Biochemist: The target is a STAS/SEC14 domain-containing protein from Polyangiaceae, and the binder is a 69-residue minibinder.

Target: MSDFSDRSYATTEEPDVLIGHYIGEVTAADVQRMAVVQKEFSANRTHLFLVIDLHRVTNLTSEARRAASAEPPDPSVPTHGTAVVGASFHLRVMMTMFFRAAKLLGRVSDFPVRFFDDMAPARRWFDERRRELGLRR

Starting design: MMTKKEEKEKKLKELKKKLKEIILEFFNEALEIAKKMPDKEKAREFVIDVKNFLYEIALAYLEEFKKKN

Predicted structure:
Amino acid sequence: MSDFSDRSYATTEEPDVLIGHYIGEVTAADVQRMAVVQKEFSANRTHLFLVIDLHRVTNLTSEARRAASAEPPDPSVPTHGTAVVGASFHLRVMMTMFFRAAKLLGRVSDFPVRFFDDMAPARRWFDERRRELGLRR
Amino acid sequence: MMTKKEEKEKKLKELKKKLKEIILEFFNEALEIAKKMPDKEKAREFVIDVKNFLYEIALAYLEEFKKKN
Repeated sequence: MSDFSDRSYATTEEPDVLIGHYIGEVTAADVQRMAVVQKEFSANRTHLFLVIDLHRVTNLTSEARRAASAEPPDPSVPTHGTAVVGASFHLRVMMTMFFRAAKLLGRVSDFPVRFFDDMAPARRWFDERRRELGLRR
Repeated sequence: MMTKKEEKEKKLKELKKKLKEIILEFFNEALEIAKKMPDKEKAREFVIDVKNFLYEIALAYLEEFKKKN
């Protein structure tokens, strides 16, 4: 085993929120494992809200960055909001560029992403998005 | 009428042009951010991180194109 960090893991907030918790050094395996979790979470749902929790991230490996760039969104289950919480300055800039590139290259047509310091404001934004989209709580 | 090969070559050329424009724009933004950073060692690290990240984005899109076409 080549990594020395704690494993990433996922939690949920029913009915439609998936929270990916990343810890320490984020590897390609972490990104790929989370993609599988998201696919499974999506299987019984018409949409989702995603949280990418980076509070405990120290760095991303080059392989993780490439794996994240290679993972296209699943168009059959739209993500109505992606909240990035706890991102460092470097991660915030790079992730903003990642999402902007995807939009400019036509990979996604509607992919709302916002950055927050913590979960509480992210939840409020998801509630706002639900009201905008006519979704029930 | 364009052949299938000619269509693929045109699409690849268009993708490369778009990626070049995006990379140049985003890298210039990173340079402007770095100019305003008070810690010059941190500014240098930031520029290198963005450069490497933009390279990885470009490779990912080009690899995806080859896989699809």

How does the binder sit?

Structural biologist: All structures and binding outcomes here are computed, not measured. Two binder helices meet a mostly helical surface. On the first, Ile22 and Phe26 cover the target's Leu104 and nearby hydrophobic residues, while Glu25 and Glu29 pair with its Arg100. On the second, Phe46, Val50 and Phe53 lie along the target's stretch from Phe89 to Phe98, and Tyr61 and Glu64 reach its Arg107.

Biochemist: What does the binder mutation N52D do?

Structural biologist: The modelled interface deteriorates sharply. Asn52, on the second helix, only grazes the target's Arg65, and aspartate holds no steady contact despite its complementary charge. So small a loss hardly explains the drop. The starting design remains the template.

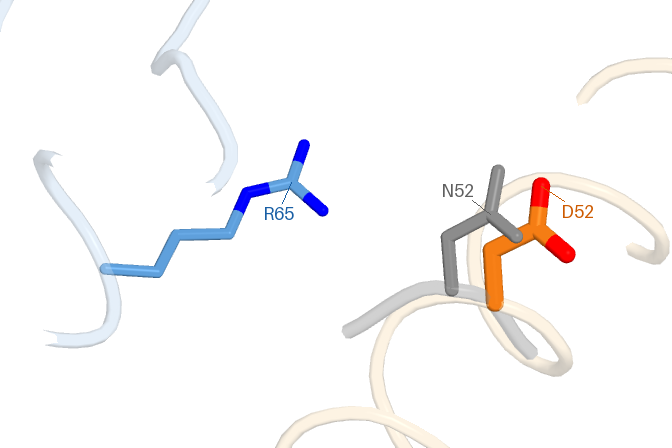
N52D beside the target's Arg65, with the old side chain gray, the new one orange and target residues blue. Throughout, dashed lines are the polar contacts of just the one model drawn; the description keeps to bonds found in a majority of the models.

Biochemist: And F46R, earlier on that helix?

Structural biologist: It scores far below the template. Phe46 rests against the target's Phe89, His90 and Val93, whereas the arginine variant has no reliable placement. That largely nonpolar patch probably accommodates a charge poorly.

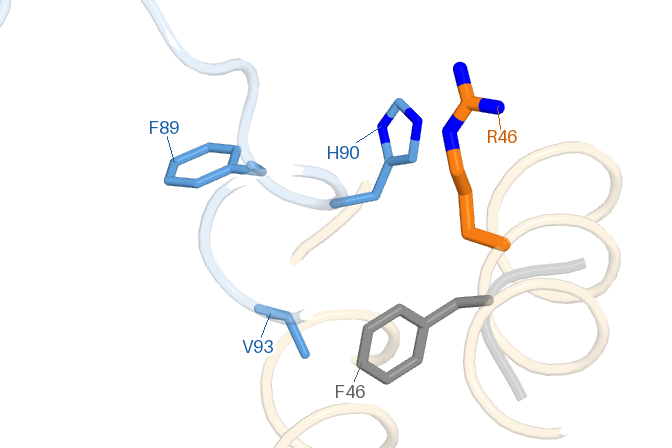
F46R with the target's Phe89, His90 and Val93.

Biochemist: How does E56Q fare?

Structural biologist: Predicted binding is greatly reduced. Glu56 touches the target's Ser62, but glutamine finds no stable partner. The two are similar in size, so the lost charge may matter, with the target's Arg65 and Arg66 nearby.

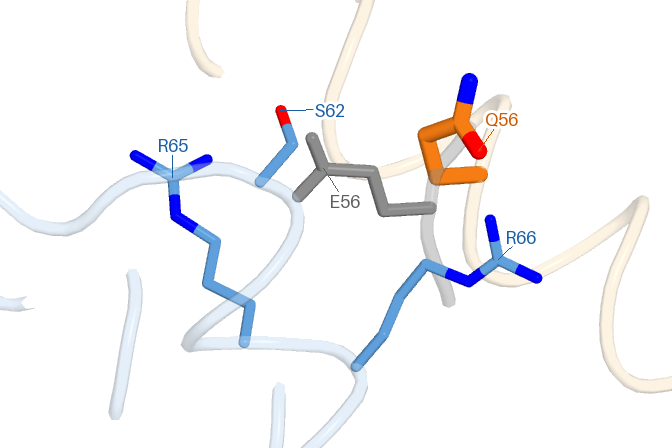
E56Q with the target's Ser62, Arg65 and Arg66.

Biochemist: What about Y61E?

Structural biologist: The predicted effect is negative. Tyr61 lies against the target's Leu105 and Arg107. Glutamate still touches Leu105 and forms a salt bridge to Arg107, but the binder's Glu64 loses its own. It seems to give up an aromatic ring merely to relocate an ion pair.

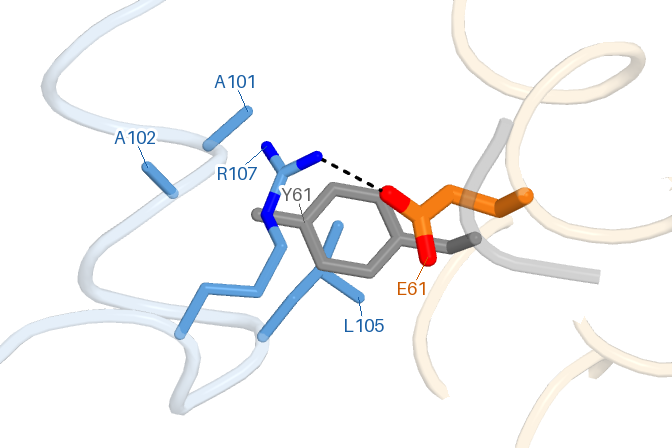
Y61E with the target's Ala101, Ala102, Leu105 and Arg107.

Biochemist: What comes of I57L?

Structural biologist: The modelled interface improves, making this the new template. Ile57 only brushes the target's Ser69, Phe98 and Ala101, while leucine settles against Phe98. Branching farther from the backbone may help it reach the ring.

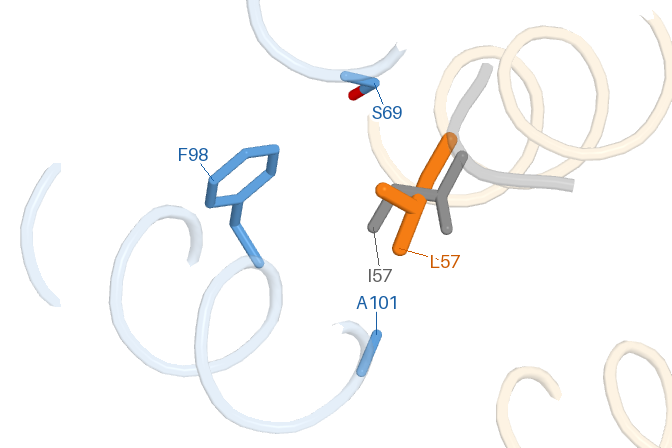
I57L with the target's Ser69, Phe98 and Ala101.

Biochemist: And E29D, on the first helix?

Structural biologist: It underperforms badly in silico. Glu29 forms a salt bridge with the target's Arg100, and with aspartate the binder's position becomes uncertain. The charge is unchanged, so reach may be what is missing.

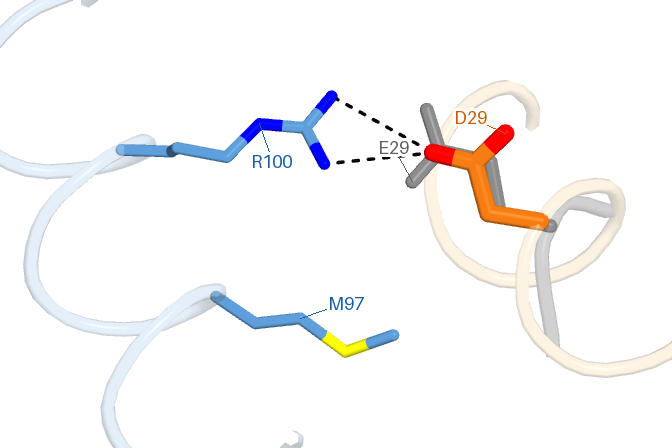
E29D with the target's Met97 and Arg100.

Biochemist: What happens with F26R?

Structural biologist: The predicted effect is strongly negative. Phe26 nestles among the target's Met97, Arg100, Ala101 and Leu104, and its replacement yields no dependable complex. Arginine would put a positive charge into hydrophobic surroundings, right beside another arginine.

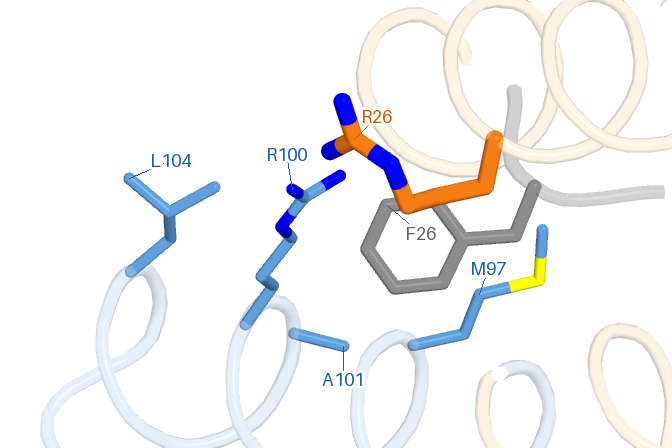
F26R with the target's Met97, Arg100, Ala101 and Leu104.

Biochemist: How about E64F, back on the second helix?

Structural biologist: That scores far below the template. Glu64's salt bridge to the target's Arg107 gives way to a ring lying against the same residue. The ring's bulk may fit poorly, though this round cannot separate that from the loss of charge.

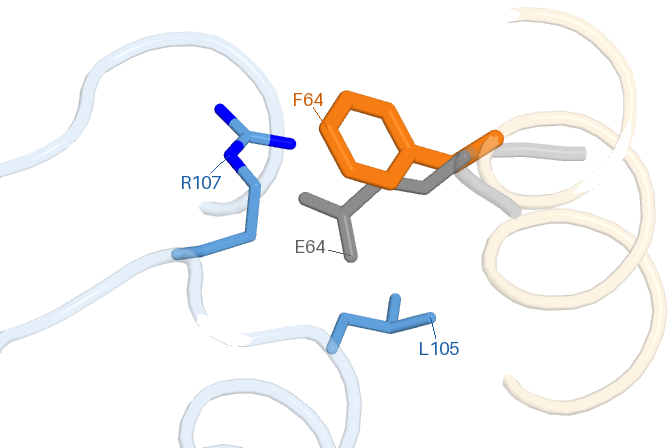
E64F with the target's Leu105 and Arg107, the old binder overlaid on the new pose.

Biochemist: What does Y61E do now that Leu57 is present?

Structural biologist: Predicted binding is again reduced. Glutamate takes over the Arg107 salt bridge from Glu64, as before. The binder's Leu57 also shifts from the target's Phe98 to Ala101, and Phe46 loses the target's Phe89, suggesting that tyrosine helps seat the whole helix.

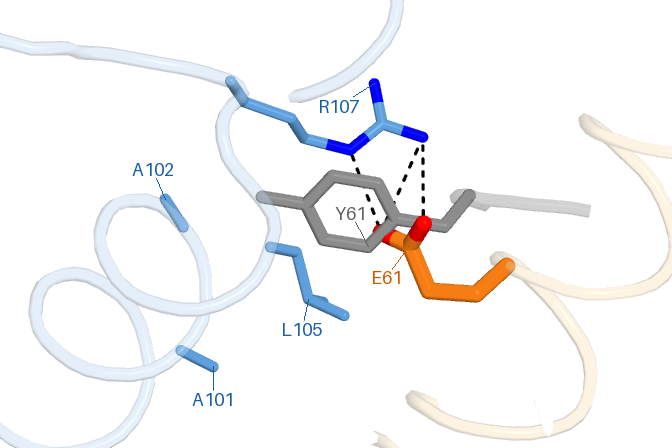
Y61E with the target's Ala101, Ala102, Leu105 and Arg107.

Biochemist: And E56D?

Structural biologist: It outperforms the template in silico and is carried forward with I57L. In the outgoing template, Glu56 pairs with the target's Arg66. Aspartate bridges to both Arg65 and Arg66 and hydrogen-bonds to Ser62, although the binder's Leu57 loosens from Phe98. The shorter acid apparently fits this polar cluster better.

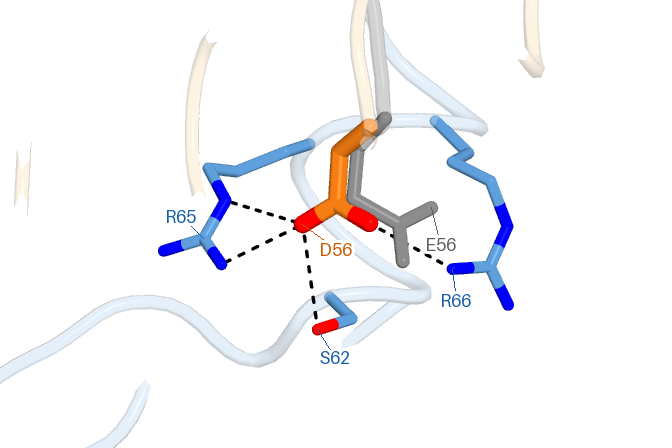
E56D with the target's Ser62, Arg65 and Arg66.

Biochemist: What follows from D56W?

Structural biologist: The modelled interface deteriorates. Tryptophan touches the target's Ser62 and Arg66, but aspartate's hydrogen bond and salt bridges vanish. The binder's Lys68 also comes close to the target's Arg107, where they may repel.

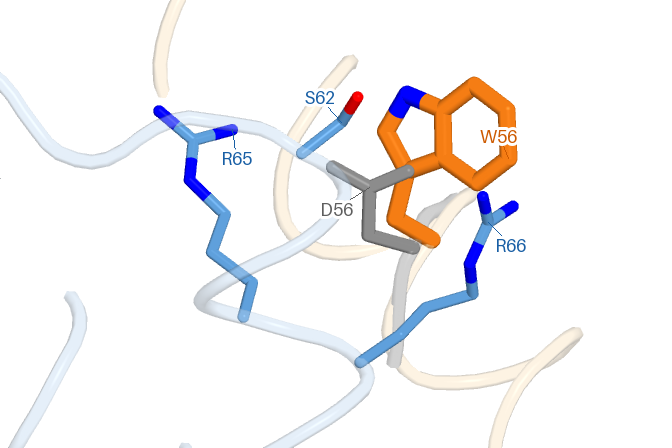
D56W with the target's Ser62, Arg65 and Arg66.

Biochemist: How does E64I compare?

Structural biologist: Predicted binding is essentially unchanged, so the template keeps Glu64. Isoleucine exchanges the salt bridge with the target's Arg107 for contact with its Ala70. The bridge therefore looks replaceable, and phenylalanine's problem may have been shape, though it was tried on an earlier template.

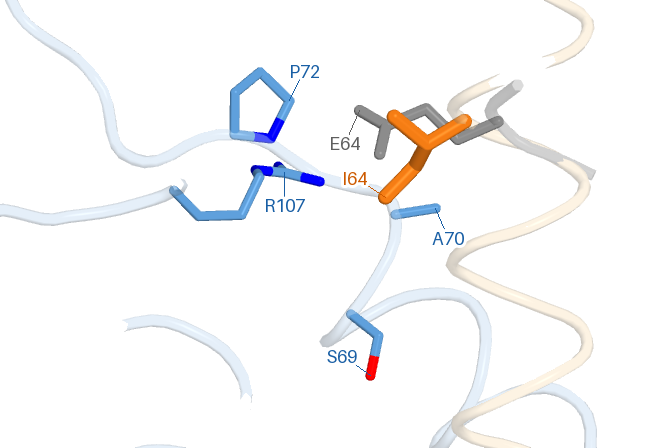
E64I with the target's Ser69, Ala70, Pro72 and Arg107.

Biochemist: And D56L?

Structural biologist: It scores far below the template. Of aspartate's partners on the target, leucine keeps only Ser62, without the hydrogen bond. Every neutral residue tried here underperforms, which points to a need for negative charge.

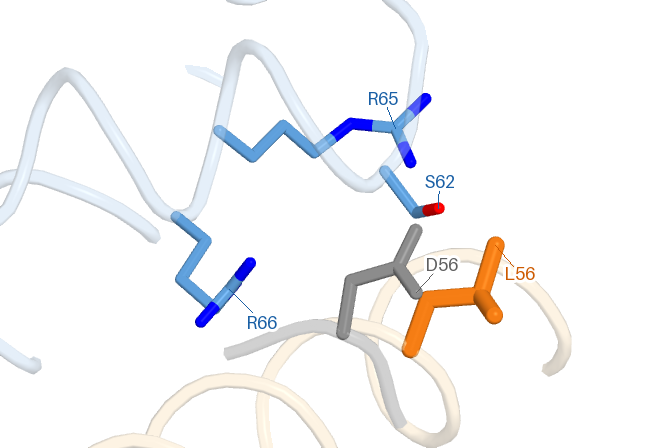
D56L with the target's Ser62, Arg65 and Arg66.

Biochemist: What about L57A?

Structural biologist: The predicted effect is heavily negative. In this template Leu57 only skims the target's Ser69, Phe98 and Ala101, yet alanine leaves the binder without a well-defined pose. Leucine may fill space that matters more than its light contacts suggest.

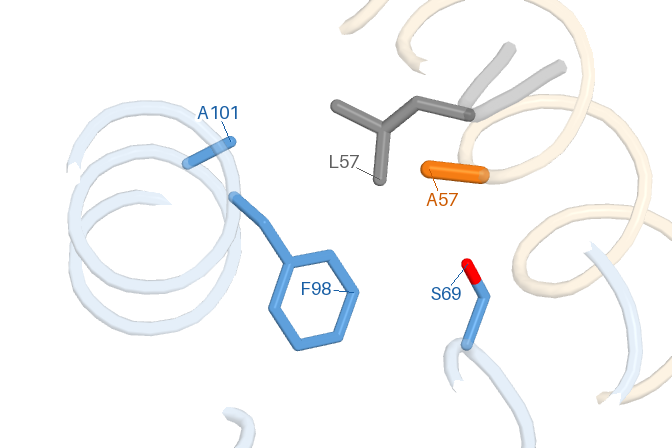
L57A with the target's Ser69, Phe98 and Ala101.

Biochemist: And L57Q at the same position?

Structural biologist: Predicted binding falls steeply, again with no trustworthy placement. Glutamine has roughly leucine's bulk but would bring a polar amide toward the target's Phe98 and Ala101. The position seems to need hydrophobicity as well as volume.

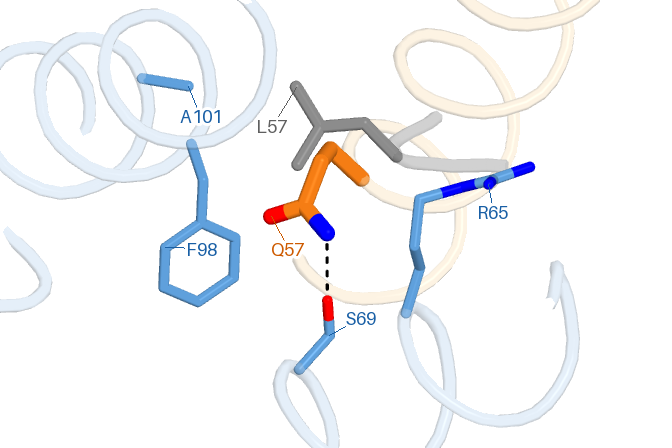
L57Q with the target's Arg65, Ser69, Phe98 and Ala101.

Biochemist: What does A60G do?

Structural biologist: The modelled interface improves greatly, and this becomes the template. Ala60 presses against the target's Arg66 and Ser69, which glycine only grazes. Meanwhile the binder's Leu57 regains the target's Phe98, Tyr61 reaches Ser69 and Glu64 reaches Ala70, though Phe53 loses Met97. Glycine usually destabilizes helices, but removing the methyl group may let this one sit closer.

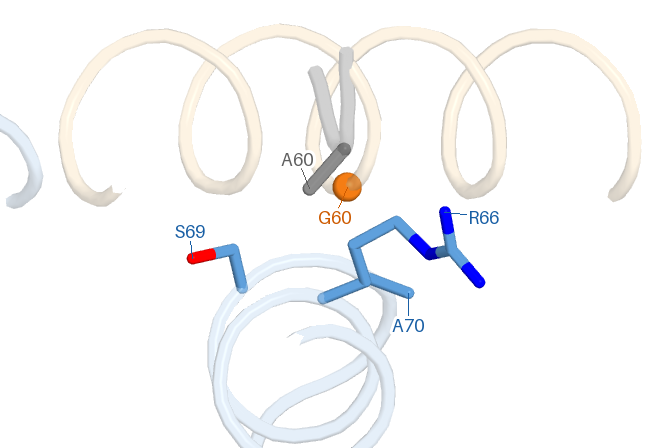
A60G with the target's Arg66, Ser69 and Ala70.

Biochemist: Which design is best overall?

Structural biologist: The one carrying E56D+I57L+A60G, which scores far above the start and has a confidently predicted interface.

Final design: MMTKKEEKEKKLKELKKKLKEIILEFFNEALEIAKKMPDKEKAREFVIDVKNFLYDLALGYLEEFKKKN

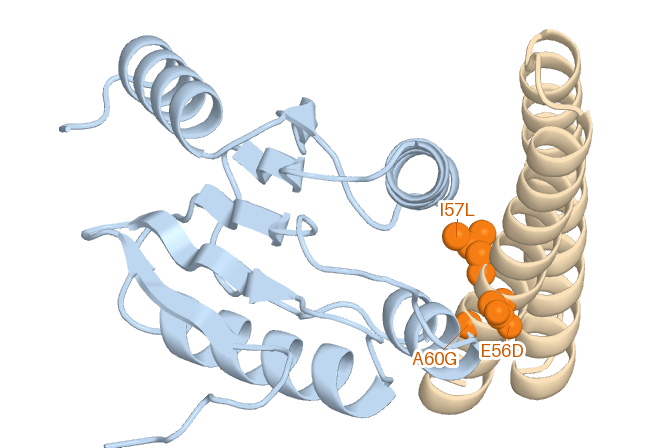
The final complex, with the target pale blue, the binder pale orange and side chains that differ from the start as orange spheres.

Biochemist: So what does this target want from a binder?

Structural biologist: The predictions favor a hydrophobic core with acids around it. On the binder, that means phenylalanine at 26 and 46, leucine at 57 against the target's Phe98, and tyrosine at 61, which in the final model also hydrogen-bonds to the backbone of the target's Ala102. Ile22, Val50 and Phe53 add packing, but are untested.

Acid length matters: glutamate is preferred at 29, facing the target's Arg100, and aspartate at 56, facing its Ser62, Arg65 and Arg66. Position 60 does better as glycine, and 64 accepts glutamate or isoleucine.

The predictions disfavor charges in place of the aromatic residues, a small or polar side chain at 57, a neutral one at 56, phenylalanine at 64 and aspartate at 52. A nearby target arginine is not, by itself, reason enough to add an acid.